Engineer: The target is the copper chaperone PCu(A)C from Thiothrix lacustris: MGNVNADETKPASTAADSITIETPEVRSTPPGQMVSGAFMTLKNTSATDIELIAAQSDIAKVTEIHESGMKDGMMFMNKVEKISVPANSATELKPGSFHIMLIDLKNPLTSGEKASITLTFADNSQKTVEAAVVDVSK

The starting nanobody, numbered sequentially like the target, is: QVQLVESGGGLVQAGGSLRLSCAASGITFSIYWMAWYRQDPGKQRALVARIRNDGSISYDDSVKGRFTISRDNAKNTVHLQMNSLKPEDTAVYYCNAFLSRPFRQYWGQGTQVTVSS

Predicted starting complex, target first:
């Protein structure tokens, strides 16, 4: 006799459930530029540290998570394997810090467009946001 | 001021080789992603090859196995060795430098490559 797996238990909260994504944006591209960035604030409402381990978007052939900064007086920009969002805190993804790189764009990015960004966390949960394509003010 | 100056373009018969060079000044060369793009008349620029600051390399599928990108951080140069050239490789080739803080790029003026059949 087969059992019907009627599960009334609510699944445990995932990392994606505990992350609020604020002001998701993608930078528009000047003519010929095939690399851009996605920027947002990841707000962690849980008591557990959360790690972002991947990002993807169908507007680019390759999407990576990156860190830029200064080391020994020199600027650096590197792919990273994870970005931490500490418990009850927020991590800002912005130029010159942690950010998402959109590499080998399939089309130019024009202000006013939207782009879908999917984030994957260390528990393999996912969250997708619509980011506004915006011009650089600076 | 930033300058990227390409050289090494020209006319070559199909199956031949050319080596493009790009000399960079006015930037801290070693931290930049360097790339070669090409542009056919009436089309947008397309990536040919990129070499990152950490030395990792990517190629457009149409040039893999035929083109080799390299960089010399001591001389602030990036090169594109183009072998087994085909008429469809005919384009203006541009040197590009990119830095993600604050997502800034620079372009050279371009060098013409013409491959005759």
């Amino acid at each position: 006799m087969g059992n019907v797996n009627a599960d009334e238990t609510k699944p445990a909260s995932t990392a994606a459930d505990s992350i609020t994504i604020e002001t998701p944006e993608v930078r528009s591209t000047p003519p010929g530029q095939m690399v851009s960035g996605a920027f947002m604030t990841l707000k962690n409402t849980s008591a557990t540290d959360i790690e972002l381990i991947a990002a993807q978007s169908d507007i680019a052939k390759v999407t990576e998570i990156h860190e830029s900064g200064m080391k020994d007086g020199m600027m650096f920009m590197n792919k990273v394997e994870k970005i931490s969002v500490p418990a009850n805190s927020a991590t800002e993804l912005k130029p010159g810090s942690f950010h998402i790189m959109l590499i080998d764009l399939k089309n130019p990015l024009t202000s006013g467009e939207k782009a879908s960004i999917t984030l994957t966390f260390a528990d393999n949960s996912q969250k997708t946001v619509e980011a506004a394509v915006v011009d650089v003010s600076k | 001021q930033v300058q990227l100056v390409e050289s090494g373009g020209g006319l070559v018969q199909a199956g031949g080789s050319l080596r493009l060079s790009c000399a960079a000044s006015g930037i801290t060369f070693s931290i930049y992603w360097m790339a070669w793009y090409r542009q056919d008349p009436g089309k947008q620029r397309a990536l040919v090859a990129r070499i990152r600051n950490d030395g990792s390399i990517s190629y457009d599928d149409s040039v893999k196995g035929r083109f080799t990108i390299s960089r010399d951080n001591a001389k602030n140069t990036v090169h594109l060795q183009m072998n087994s050239l085909k008429p469809e490789d005919t384009a203006v080739y541009y040197c590009n430098a990119f830095l993600s803080r604050p997502f800034r790029q620079y372009w050279g003026q371009g060098t013409q490559v013409t491959v005759s059949s």

Analyst: All structures and binding outcomes here are computed, and none is measured.

Engineer: What does S100M+P102V do in the binder's CDR3?

Analyst: It is predicted to bind worse than the start. M100 keeps serine's contact with target M101 and adds H66 and M77, but V102 loses proline's backbone hydrogen bond to target R27. Binder W33, Y37 and F98 also lose contacts. Either change could be responsible.

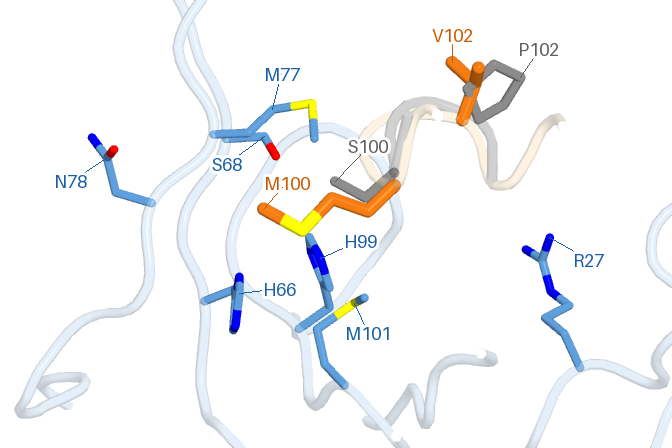
S100M+P102V near target R27, H66, M77 and M101, with old side chains gray, new ones orange and target residues blue. Each close-up shows one of several predicted models, with close polar atoms joined by dashes; some don't hold up in repeat predictions, and the text doesn't count them.

Engineer: And I31V+S56D, in CDR1 and CDR2?

Analyst: That variant is superior by the score and becomes the best design so far. V31 lies against target M75 as isoleucine did, and neither residue at 56 makes a lasting contact. Binder R101 trades target M75 for G69 and M70, while W107 leaves target G32. These contacts don't clearly explain the gain.

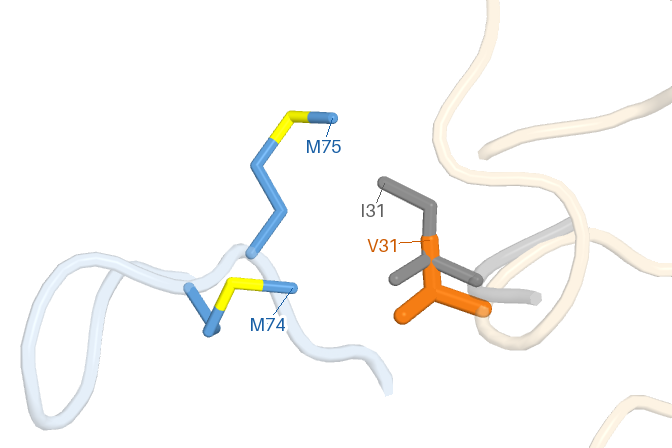
I31V beside target M74 and M75.

Engineer: Building on that, what about S100A?

Analyst: Predicted binding is worse. Alanine keeps target M101 and gains a backbone hydrogen bond to S68, but loses M77. Nearby, binder P102 loses its bond to target R27, so removing the hydroxyl may alter how the loop sits.

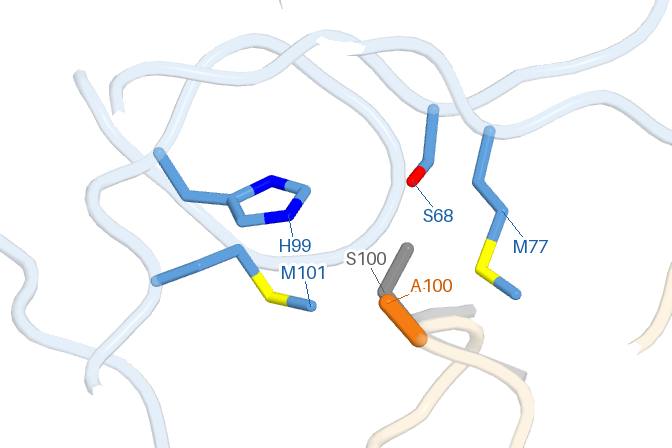
S100A with target S68, M77, H99 and M101.

Engineer: How does V31S+R52K fare?

Analyst: It is far inferior by the score. In CDR2, K52 preserves arginine's salt bridge to target E64. Serine at 31 only grazes target M74, M75 and M77, where valine rested against M75. Losing that nonpolar contact may hurt, though lysine could also be a poor substitute for arginine's broader charged group.

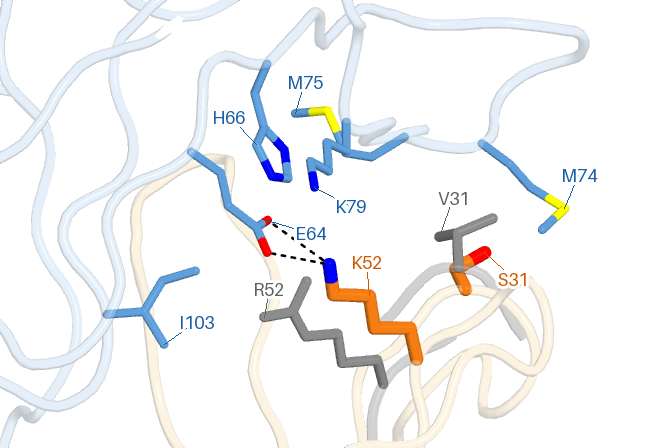
V31S+R52K with target E64, M74 and M75.

Engineer: What happens with N53S in CDR2?

Analyst: The variant is predicted to bind worse. Asparagine hydrogen-bonds to the backbone of target M77, whereas serine hardly reaches that residue. The shorter side chain probably cannot span the gap, and new contacts elsewhere apparently don't compensate.

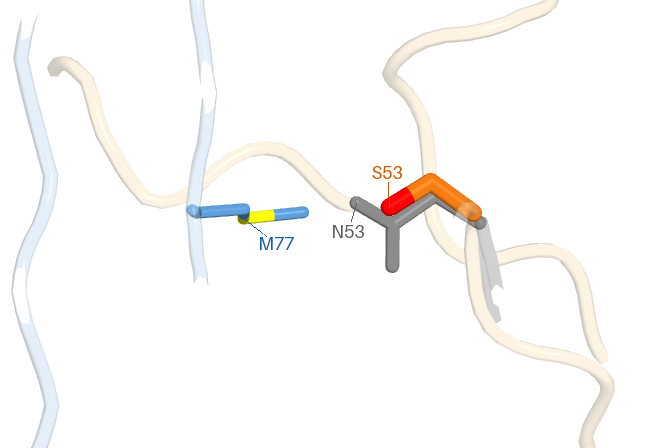
N53S beside target M77.

Engineer: And R101G in CDR3?

Analyst: It is predicted to bind better, so it is carried forward. Arginine lay against target G69, M70 and G96; glycine instead forms a backbone-to-backbone hydrogen bond with G96. Its flexibility may let the loop adopt a shape that suits this bond.

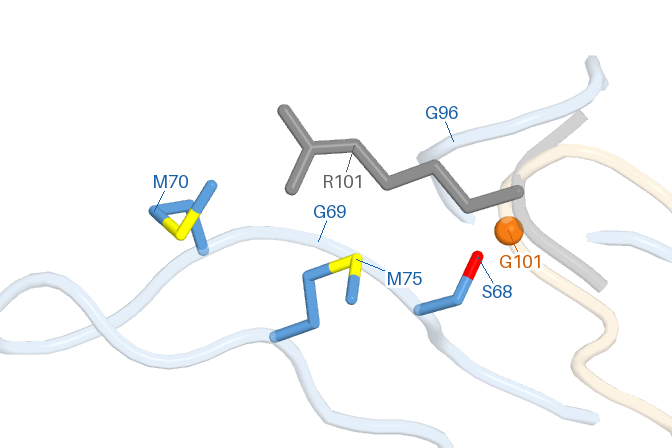
R101G with target G69, M70 and G96.

Engineer: What does F103K do, further along that loop?

Analyst: It is far inferior to the best design so far by the score. Phenylalanine contacted target R27, S36, G37, F39, P95, H99 and M101. With lysine the binder cannot be placed reliably, so its contacts are unknown. Burying a charge on this largely uncharged patch, beside an arginine, is plausibly costly.

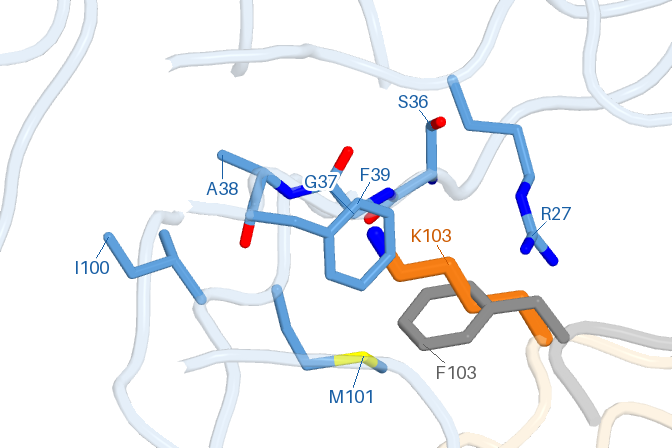
F103K near target R27, G37, F39 and M101, with the variant laid onto the earlier design's pose.

Engineer: What about R50M+F103N?

Analyst: Predicted binding is far worse, and the binder's placement is again uncertain. Methionine cannot make the salt bridge from CDR2's R50 to target D104, and asparagine lacks the broad nonpolar face of F103. Both losses could matter, but this variant doesn't separate them.

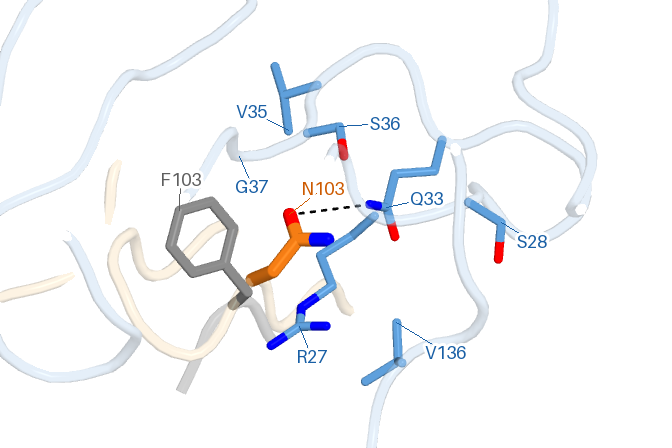
F103N with target R27, V35, S36 and G37.

Engineer: How does L99D in CDR3 compare?

Analyst: It is inferior by the score. Leucine nestles against target M75 and M77, while aspartate only skims them. Binder S100 gains a hydrogen bond to target S68, but a carboxylate is probably a poor partner for two oily methionines.

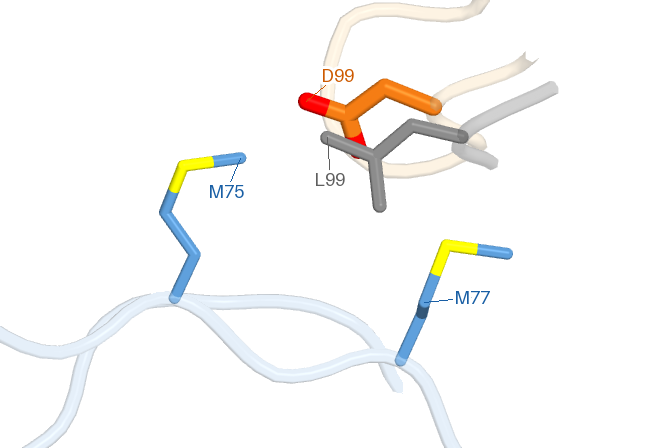
L99D beside target M75 and M77.

Engineer: And F29S in CDR1?

Analyst: This one is predicted to bind better and becomes the best design so far. Phenylalanine had no stable target contact, and serine merely brushes target M74 and M75, but the binder settles into a different pose. Its S30 now hydrogen-bonds to the backbone of target M75, and its Y32 to target E64 and H66. In exchange, binder W33 leaves target H66 and M77, and L99 leaves M75. The benefit seems indirect: removing the ring may free CDR1 to make these bonds.

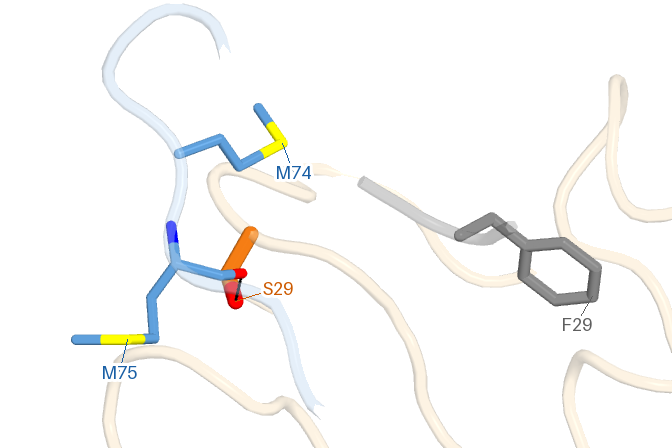
F29S near target M74 and M75, with the old binder laid onto the new pose.

Engineer: What if that serine then changes, with S29D?

Analyst: The score is about level, so serine stays. Aspartate just grazes target M74, and binder N53 loses its hydrogen bond to N78, its target partner in this pose. Position 29 makes so little contact that it seems to tolerate a charge.

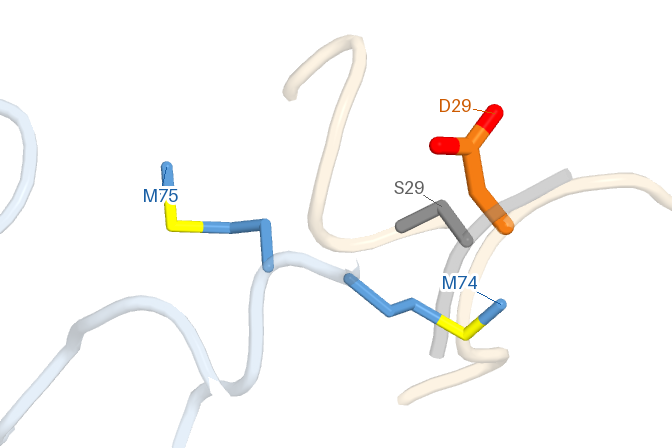
S29D beside target M74 and M75.

Engineer: What about F103M?

Analyst: It is predicted to bind about equally well, and phenylalanine is retained. In this pose F103 contacts target S36, G37, M77, H99 and M101, with a backbone hydrogen bond to Q33. Methionine keeps M77 and H99 and adds P95. A sizeable nonpolar side chain may therefore suffice, although the lysine and asparagine variants came before the pose changed.

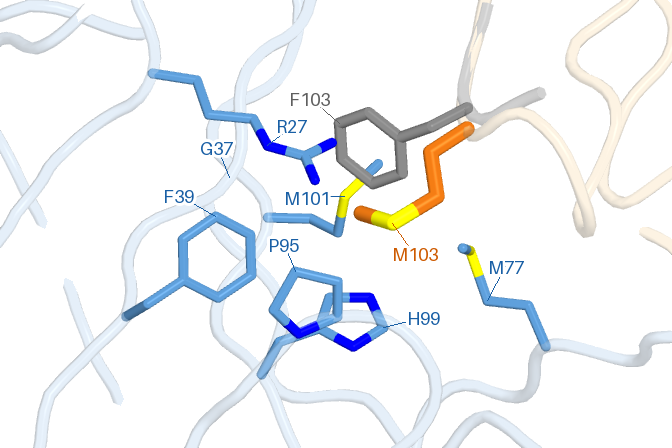
F103M with target G37, M77, P95, H99 and M101.

Engineer: How does S29I+F98L turn out?

Analyst: By the score it is far inferior. I29 makes no lasting target contact. In CDR3, F98 touched target V35, M77 and M101, but leucine keeps only V35. The pose moves, and the hydrogen bonds from binder S30 and Y32 disappear, while W33 and L99 regain methionine contacts. That partly reverses the effects of F29S, so a bulky nonpolar residue at 29 may be to blame, but so may the lost ring at 98.

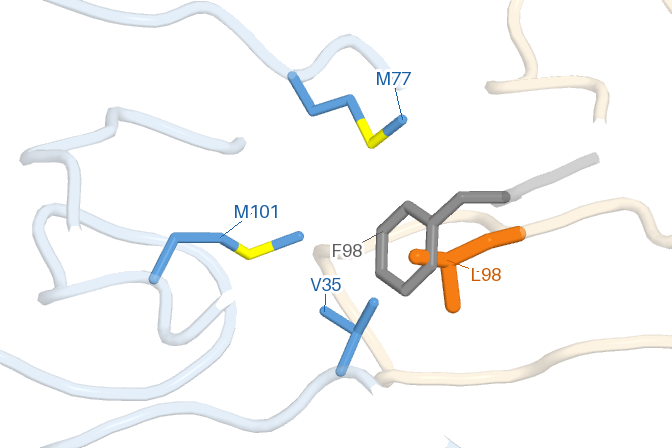
F98L with target V35, M77 and M101.

Engineer: And S29H+R50Y?

Analyst: That pair is predicted to bind worse. Histidine only brushes target M74. Tyrosine swaps the salt bridge with target D104 for a hydrogen bond to E64, and the binder's framework Y37 also loses its hold on D104. Leaving that aspartate without these partners is a plausible cause, though histidine may contribute.

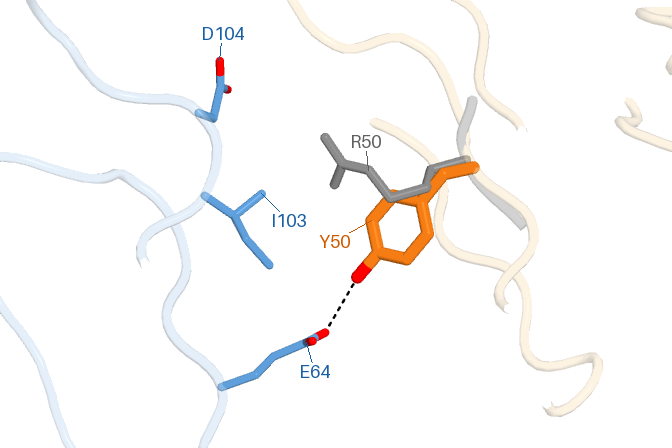
R50Y with target E64, I103 and D104.

Engineer: What does R50A+S100G give?

Analyst: Far worse predicted binding. Alanine loses the salt bridge to target D104 and finds no replacement. In the current pose, binder S100 sits against target M75, F76 and M77 and hydrogen-bonds to M77's backbone, whereas glycine makes only glancing contact with the methionines. Two attachment points weaken together, so their shares are unclear.

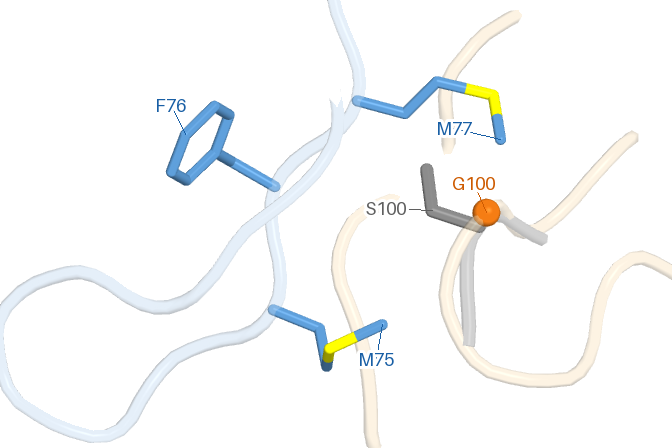
S100G beside target M75, F76 and M77.

Engineer: And S29G+S100T?

Analyst: It is about even by the score and is not carried forward. Glycine gives up serine's faint contact with target M74 and M75. Threonine still lies against target M75, F76 and M77, but lacks the hydrogen bond, and binder Y32 and N53 lose target N78. That bond at 100 thus looks dispensable, unless one change offsets the other.

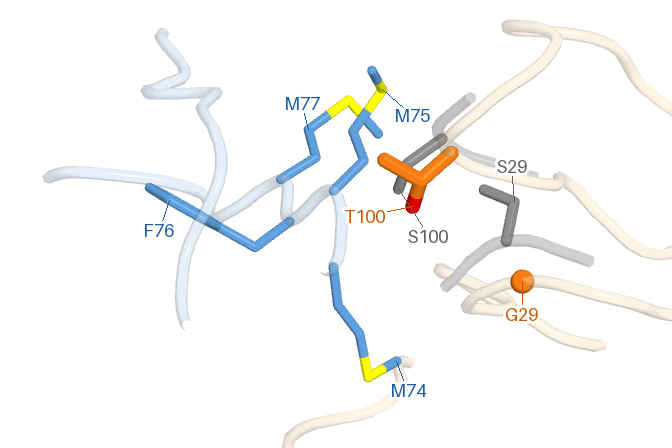
S29G+S100T with target M74, M75, F76 and M77.

Engineer: Which design is best overall?

Analyst: The one carrying F29S+I31V+S56D+R101G. It is predicted to bind far better than the start, and its interface is modelled with confidence. Its sequence is: QVQLVESGGGLVQAGGSLRLSCAASGITSSVYWMAWYRQDPGKQRALVARIRNDGDISYDDSVKGRFTISRDNAKNTVHLQMNSLKPEDTAVYYCNAFLSGPFRQYWGQGTQVTVSS

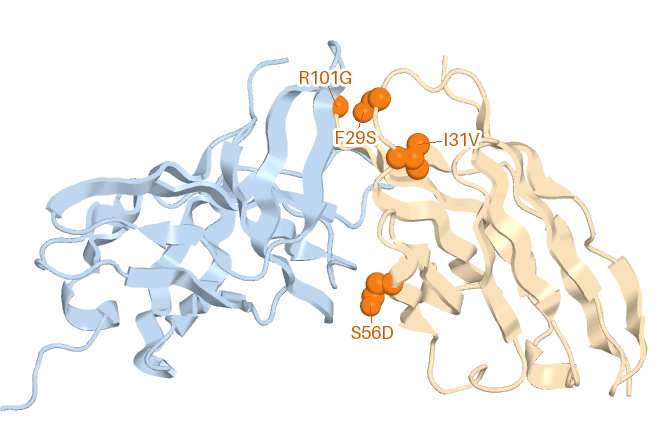
The final complex, with the target pale blue, the binder pale orange and side chains that differ from the start as orange spheres.

Engineer: So what does this target want from a binder?

Analyst: The predictions favor nonpolar cover for the target's methionine-rich strands, surrounded by polar partners. Binder W33 and F98 share target V35 and M101, while F98 and F103 reach M77. Position 103 appears to need a sizeable nonpolar side chain, with phenylalanine and methionine faring alike.

The target's acidic residues are met by arginines, binder R50 at D104 and R52 at E64. Every variant replacing either is inferior by the score, though each includes a second change. Binder S30, Y32 and N53 supply hydrogen bonds to target M75, E64, H66 and N78, while Y37, Q105 and W107 hold the target's G32 to V35 stretch.

The predictions also favor a small residue at binder position 29, serine or threonine at 100, and glycine at 101. They argue against lysine at 103, aspartate at 99, alanine at 100 and shortening N53 to serine, and less firmly against a polar residue at 31 or bulk at 29.